# Changing an antibody's contacts with a DUF6869 protein

The surface this antibody Fv covers is mostly helical, mixing exposed nonpolar side chains with charged ones beside a tryptophan-bearing loop. It belongs to a DUF6869 domain-containing protein from Bradyrhizobium.

Target: MTNRHDLARAWIDYHRLPQREANAHPLFSAWETLDALVRDQPEAAWPIIRDLWALDPSDRMLALIAAGPVEDLLCQHGADFIGRIEQLARQEPVVRKMLGAVWGQSRMADDVWRRLKAVAGPSF

Starting antibody: VH: QVQLVQSGAEVKKPGASVKVSCKAFGYIFTHYGIHWVRQAPGQGLEWVGWIDPKNGKTNYAQKFQGRVTMTRDTSISTAYMELSRLRSDDTAVYYCARDTSLYPALAIWGQGTMVTVSS VL: DIQMTQSPSSVSASVGDRVTIACRASESVLYRLNWYQQRPGKAPQLLIYAAYVLYSGVPSRFSGSGSGTDFTLTINSLQPEDFATYYCQQSNPDPATFGGGTKLEIK

Predicted starting complex, target first:
């Protein structure tokens, strides 16, 4: 998974799997790869995360994107990314909606959490 | 092998403190959160709190605020939970568990540390 | 705090039966719902996270479903090794909460 778009698609496809097929599935490596990028190389993760909601903006997938890579990005690197998140929220209703599903208050810096809640749509 | 190894059983009197250790093996200690969960004999699981080993930030369940302190020493990949002013209803097995980054799930558990508080 | 309520508190069943355990959250957790199995005398083990994703090595007879507030764990062909206590949990540390548990006894 070296292509940005290929990784985002694989991540989405993994989360679309029927429940009985998800166990030990080869696509689980996309989950692990994005998780590691968010932690260790957040600048590389950023364009991939943006591709996720472009590929599948359904409510279910937005909740998974919010609770996973977006929440983790803001918890671990929020100071560097909250400004970009605010800019996207002004431009894209789908981002405002997705942000309503982000938790992690205790894991975030206080100012990152405050700014997130100021631009997020209602919880869904 | 990813694993968490806890310190041994403790017997304490009411009013004392206990400090349980949890040493991590087989992964980068600062990459995942450590949760503490207890289980009184014959009872269910109760979340005590969490620590981020990277920066030492904590959050505790409200019933333990003021009595629990969670710390870590990143040089030896070890987390600690200290519970003070012990009372008999603190008798429980105390587990440490490592979460995952996404959908915080407790995938790796220590073996548990029995803490017995008796007068 | 989000309260997690499990039902039933206990169930007896025979090998081969299908067993269903319910978990209800006091407010929406979306898909932030995990299931754990605890065999007697052992630490809990993760079965399912994100409401429906089986953890590595978990047999396919286990399945999870639901979103929001109402969740279900299903065992589709009960085996002798499945007698244990099962817990649901929301594990985001703001704070995390467990259900009260469901004890599954094999006839």
């Amino acid at each position: 998974m070296t292509n940005r778009h290929d990784l985002a698609r694989a991540w989405i496809d993994y989360h679309r799997l029927p429940q009985r097929e998800a166990n030990a599935h080869p696509l689980f490596s996309a989950w692990e790869t994005l998780d590691a990028l968010v932690r260790d190389q957040p600048e590389a993760a950023w364009p991939i995360i943006r591709d996720l909601w472009a590929l599948d903006p359904s409510d279910r997938m937005l909740a998974l994107i919010a609770a996973g890579p977006v929440e983790d990005l803001l918890c671990q690197h929020g100071a560097d990314f909250i400004g970009r998140i605010e800019q996207l929220a002004r431009q894209e209703p789908v981002v405002r909606k997705m942000l309503g599903a982000v938790w992690g208050q205790s894991r975030m810096a206080d100012d990152v959490w405050r700014r997130l809640k100021a631009v997020a749509g209602p919880s869904f | 092998q990813v694993q968490l190894v806890q310190s041994g059983a403790e017997v304490k009197k009411p009013g004392a403190s206990v400090k349980v250790s949890c040493k991590a093996f087989g992964y980068i200690f600062t990459h995942y959160g450590i949760h503490w969960v207890r289980q009184a004999p014959g009872q269910g699981l109760e979340w005590v709190g969490w620590i981020d080993p990277k920066n030492g930030k904590t959050n505790y369940a409200q019933k333990f605020q003021g009595r629990v302190t969670m710390t870590r020493d990143t040089s030896i990949s070890t987390a600690y939970m200290e519970l003070s002013r012990l009372r008999s209803d603190d008798t429980a097995v105390y587990y440490c568990a490592r979460d995952t980054s996404l959908y915080p799930a407790l995938a790796i558990w220590g073996q548990g540390t029995m803490v017995t508080v008796s007068s | 705090d989000i309260q997690m309520t499990q039902s039933p508190s206990s169930v007896s069943a025979s090998v081969g039966d299908r067993v269903t355990i319910a978990c209800r959250a006091s407010e929406s957790v979306l898909y932030r719902l995990n299931w754990y199995q605890q065999r007697p005398g052992k630490a809990p083990q993760l079965l399912i996270y994100a409401a429906y994703v089986l953890y590595s090595g978990v047999p396919s007879r286990f399945s999870g479903s639901g979103s929001g507030t109402d969740f279900t764990l299903t065992i589709n062909s009960l085996q002798p090794e499945d007698f244990a206590t099962y817990y649901c949990q929301q594990s985001n540390p703001d704070p995390a909460t467990f259900g009260g548990g469901t004890k599954l006894e094999i006839k």

All structures and binding effects here are computed, and none has been measured. H: and L: mark the antibody's heavy and light chains, each numbered sequentially, while target residues have no prefix. Each mutant is compared with the parent, the best design so far.

## L:L30F

L:L30F leaves predicted binding about the same. In CDR-L1, leucine rests against A101 and F124, and phenylalanine also reaches A63 and W103. The broader contact brings no clear benefit, so leucine stays.

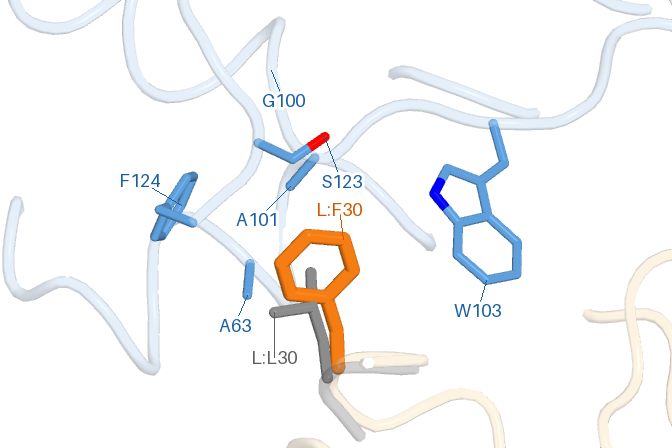
L:L30F near A63, A101, W103 and F124, with the old side chain gray, the new one orange and target residues blue. Each close-up shows one of several predicted models, with close polar atoms joined by dashes; the text counts only contacts that most of the models share.

## H:W50Y

The predicted effect of H:W50Y is neutral. The CDR-H2 tryptophan lies against S106 and R107, while the smaller tyrosine keeps only R107. Either aromatic ring seems adequate, and the parent is unchanged.

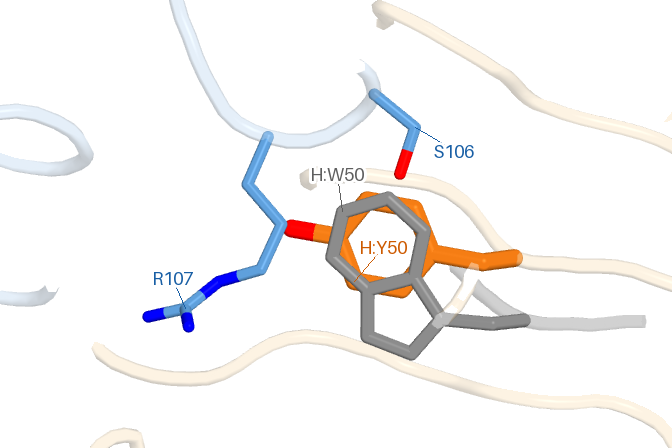
H:W50Y beside S106 and R107.

## H:N59Y

H:N59Y is predicted to bind about as well as the parent. Both side chains meet S106 from CDR-H2, so the added ring finds no new partner. Asparagine remains.

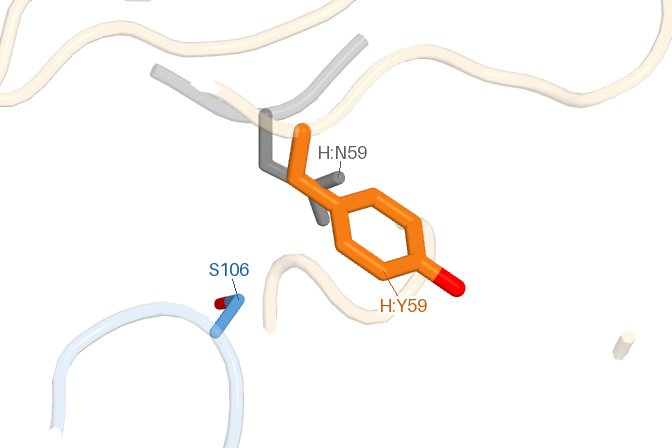
H:N59Y beside S106.

## L:R32E and L:P93T

Together, L:R32E and L:P93T make a far poorer predicted binder, and both are dropped. In the parent, the CDR-L1 arginine lies against A67 and W103, forms a salt bridge with E71 and hydrogen-bonds to the A101 backbone. The CDR-L3 proline touches R107, and its backbone hydrogen-bonds to S106.

The mutant cannot be placed reliably on the target. Glutamate may repel E71, and losing proline may loosen the loop, but the effects cannot be separated.

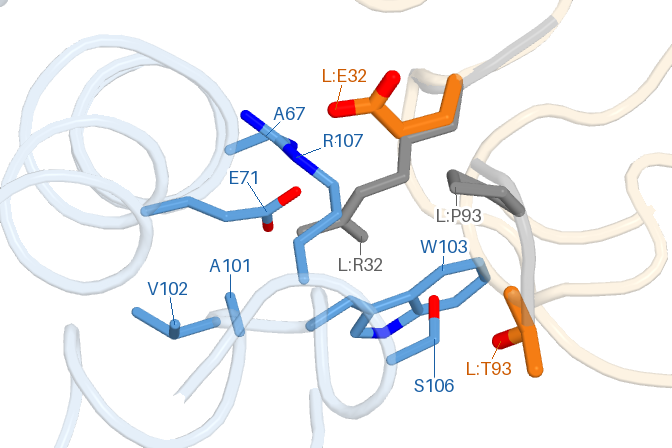
L:R32E and L:P93T laid onto the parent's pose, near E71, W103, S106 and R107.

## L:Y31N

L:Y31N is predicted to bind far more weakly and is set aside. The CDR-L1 tyrosine sits against R60 and A63, whereas asparagine leaves the binding geometry uncertain. A short polar amide may be a poor match for the surface the ring covers.

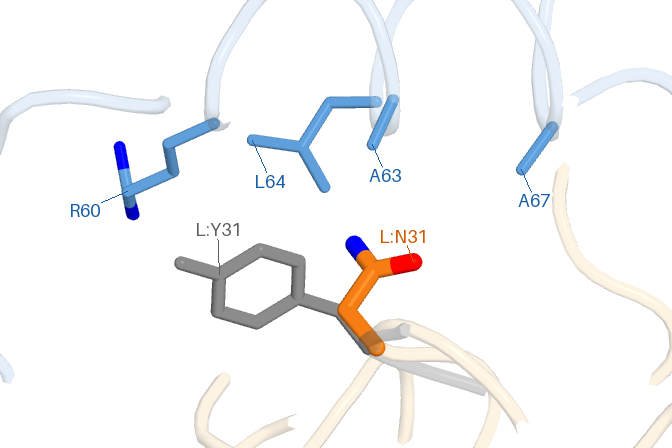
L:Y31N among R60, A63, L64 and A67.

## L:N92E

L:N92E has a strongly negative predicted effect, so asparagine stays. In the parent, this CDR-L3 residue leans on W103. The mutant gives no dependable arrangement to inspect, but a negative charge near E71 may be unwelcome.

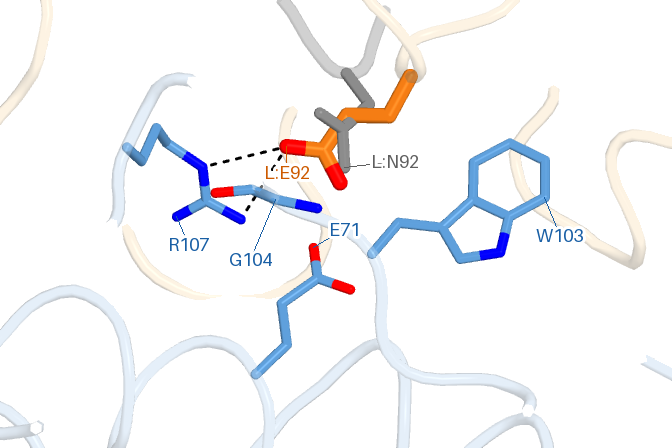
L:N92E near E71, W103, G104 and R107.

## L:R32L

With L:R32L, the antibody is predicted to bind far worse, and the parent stands. No convincing bound position emerges. Leucine could offer A67 and W103 a nonpolar surface, but it cannot form arginine's salt bridge to E71 or hydrogen bond to A101, suggesting that these polar links matter.

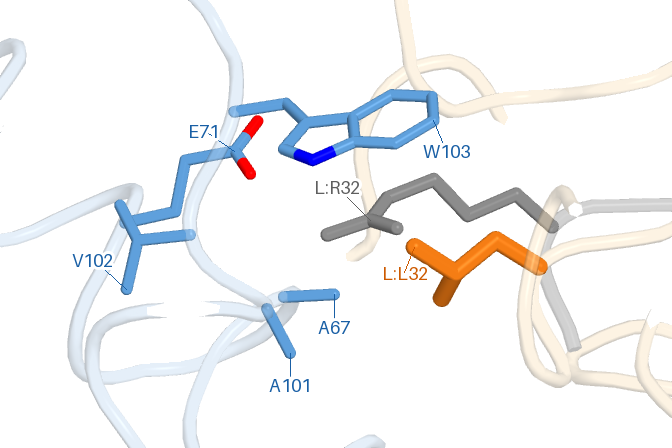
L:R32L with A67, E71, A101 and W103.

## H:I28T and H:H31N

Pairing H:I28T with H:H31N makes little difference to predicted binding. In CDR-H1, neither isoleucine nor threonine holds a steady target contact, and asparagine touches R39 as histidine does. Neither change is kept.

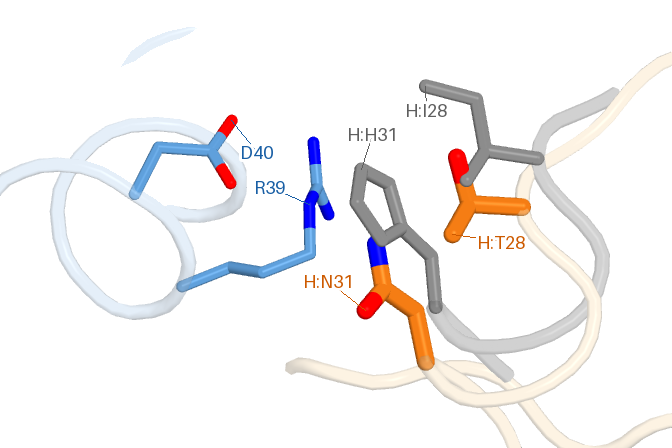
H:I28T and H:H31N with R39 and D40.

## L:R32K and L:V53N

The mutant carrying L:R32K and L:V53N is a poorer predicted binder and goes no further. Lysine preserves the E71 salt bridge and the contacts with A67 and W103, but loses the hydrogen bond to A101. In CDR-L2, valine grazes Y14, while asparagine brushes Y14, H15 and Q19. The missing bond may be responsible, although the more polar asparagine could also contribute.

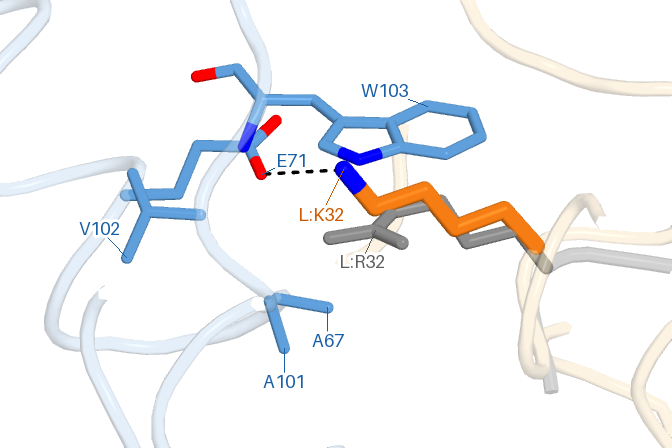
L:R32K beside A67, E71, A101 and W103.

## H:K57I

For H:K57I, the predicted effect is negative. The CDR-H2 lysine touches S106 and hydrogen-bonds to the backbones of S106 and M108. Isoleucine, shorter and without an amino group, makes no lasting contact, which probably explains the loss. Lysine is retained.

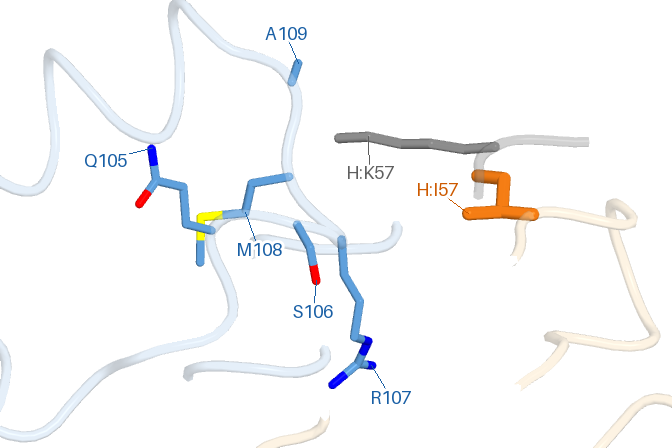
H:K57I beside the target segment from Q105 to A109.

## L:Y31G

L:Y31G is predicted to bind worse, so tyrosine stays. Glycine gives up the contacts with R60 and A63, and gains elsewhere, including a hydrogen bond from L:Y49 to W31, apparently do not compensate. The penalty is smaller than with asparagine, suggesting that losing the ring carries one cost and inserting an amide adds another.

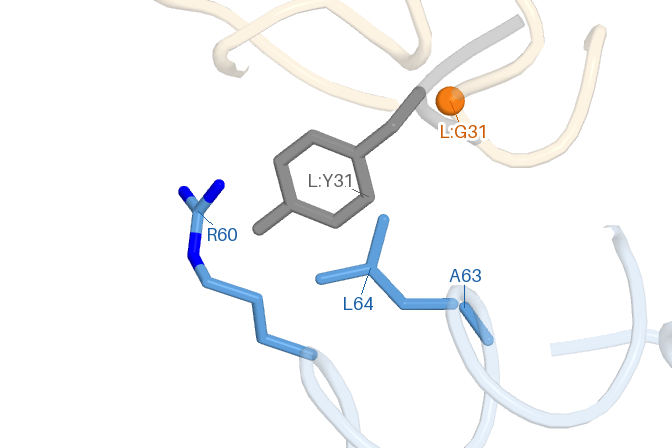
L:Y31G near R60, A63 and L64.

## H:P104E

H:P104E is a better predicted binder and becomes the parent. The CDR-H3 proline only grazes R107, whereas glutamate lies against it and forms a salt bridge. Nearby, H:S101 gains packing against D35, and H:Y103 takes over the G68 contact from H:L102. Fuller contact with R107, or a loop freed from proline, may outweigh having a negative charge close to E71 and D72.

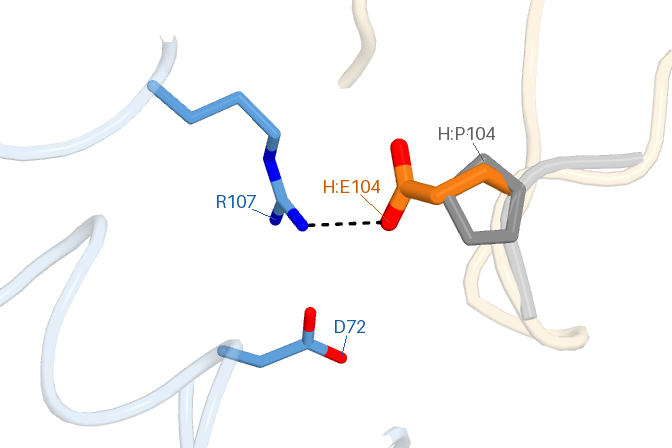
H:P104E with D72 and R107.

## L:R32W

The predicted effect of L:R32W is strongly negative, and arginine remains. The mutant's placement is uncertain, but tryptophan cannot form the E71 salt bridge, and its rigid rings may crowd A67 and W103. As with leucine, nonpolar surface appears insufficient here.

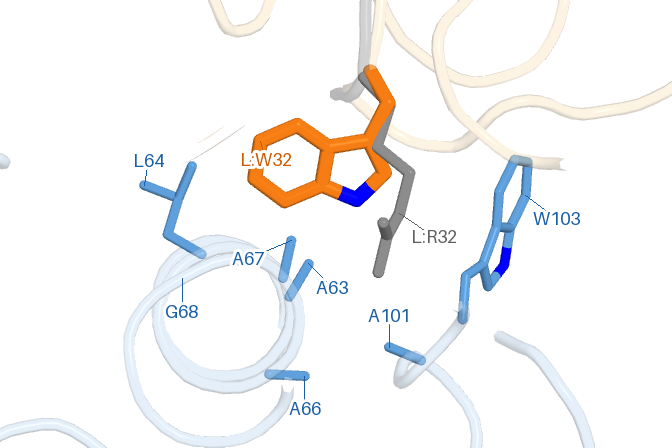
L:R32W laid onto the parent's pose, near A63, A67, A101 and W103.

## L:V53L

L:V53L is predicted to bind far more tightly and joins H:P104E in the parent. Valine brushes Y14 and A22, and the longer leucine adds equally faint contacts with H15 and Q19.

Elsewhere, L:L30 meets A63, L:Y31 meets L64 and H:N59 hydrogen-bonds to S106, while H:Y103 loses its bond to the L64 backbone. Leucine's own contacts do not explain so large an effect, which may reflect a wider settling of the interface.

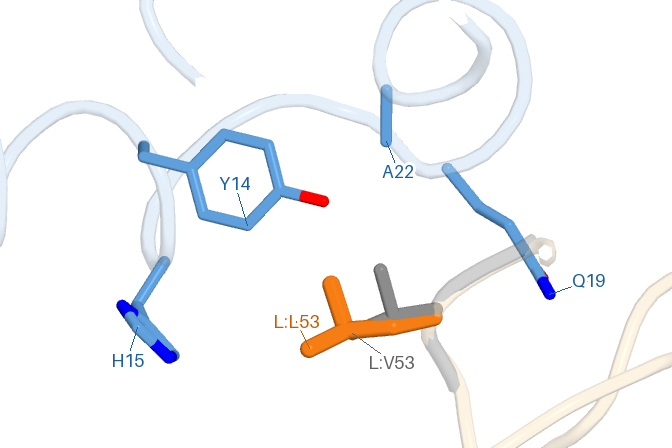
L:V53L near Y14, H15, Q19 and A22.

## H:L102F and H:E104L

Combining H:L102F with H:E104L gives a better predicted binder, and both changes are kept. H:L102 touches F28 and W31, while phenylalanine leaves F28 and spreads across W31, L34, D35, G68, P69 and D72. H:L104 gives up the salt bridge but still rests against R107, and it brings no like charge near E71 and D72. Between them, H:Y103 gains contact with W31 and recovers its L64 bond, although H:Y32 and H:N59 lose hydrogen bonds to R39 and S106, respectively.

Broader aromatic packing and relief from repulsion are both plausible causes, but neither change is tested alone.

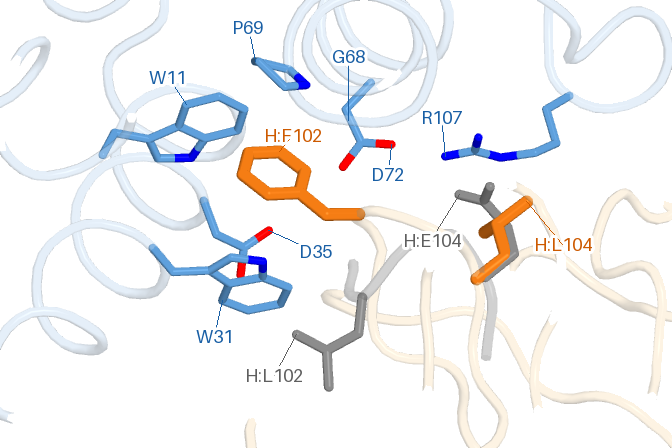
H:L102F and H:E104L among W31, D35, G68, P69, D72 and R107.

## The resulting antibody

The best design overall carries H:L102F, H:P104L and L:V53L relative to the start. It is predicted to bind far better than the starting antibody, with a confidently modelled interface.

Final antibody: VH: QVQLVQSGAEVKKPGASVKVSCKAFGYIFTHYGIHWVRQAPGQGLEWVGWIDPKNGKTNYAQKFQGRVTMTRDTSISTAYMELSRLRSDDTAVYYCARDTSFYLALAIWGQGTMVTVSS VL: DIQMTQSPSSVSASVGDRVTIACRASESVLYRLNWYQQRPGKAPQLLIYAAYLLYSGVPSRFSGSGSGTDFTLTINSLQPEDFATYYCQQSNPDPATFGGGTKLEIK

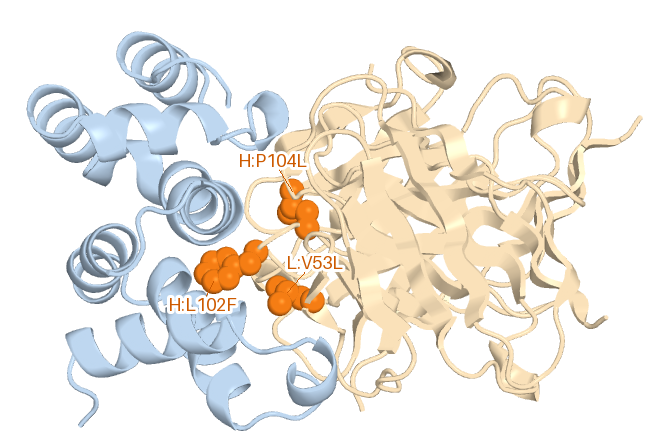
The final complex, with the target pale blue, the antibody pale orange and the side chains changed by H:L102F, H:P104L and L:V53L as orange spheres.

## What this target wants

The predictions favor a light chain anchored around E71 and W103. L:R32 supplies positive charge, packing and a hydrogen bond to the target backbone, and every mutant replacing it fares worse, though the lysine and glutamate mutants carry a second change. The predictions also favor an aromatic ring at L:Y31, neutral asparagine over glutamate at L:N92, and leucine over valine at L:L53.

On the heavy chain, they favor the long hydrogen-bond donor H:K57 and, as a pair, aromatic H:F102 against the helices and nonpolar H:L104 against R107. A salt bridge to R107 appears optional.

Larger rings at L:L30 and H:N59 offer no clear predicted gain. The changes to avoid are those that shrink L:Y31, put an acid at L:N92, or remove the charged tips of L:R32 and H:K57.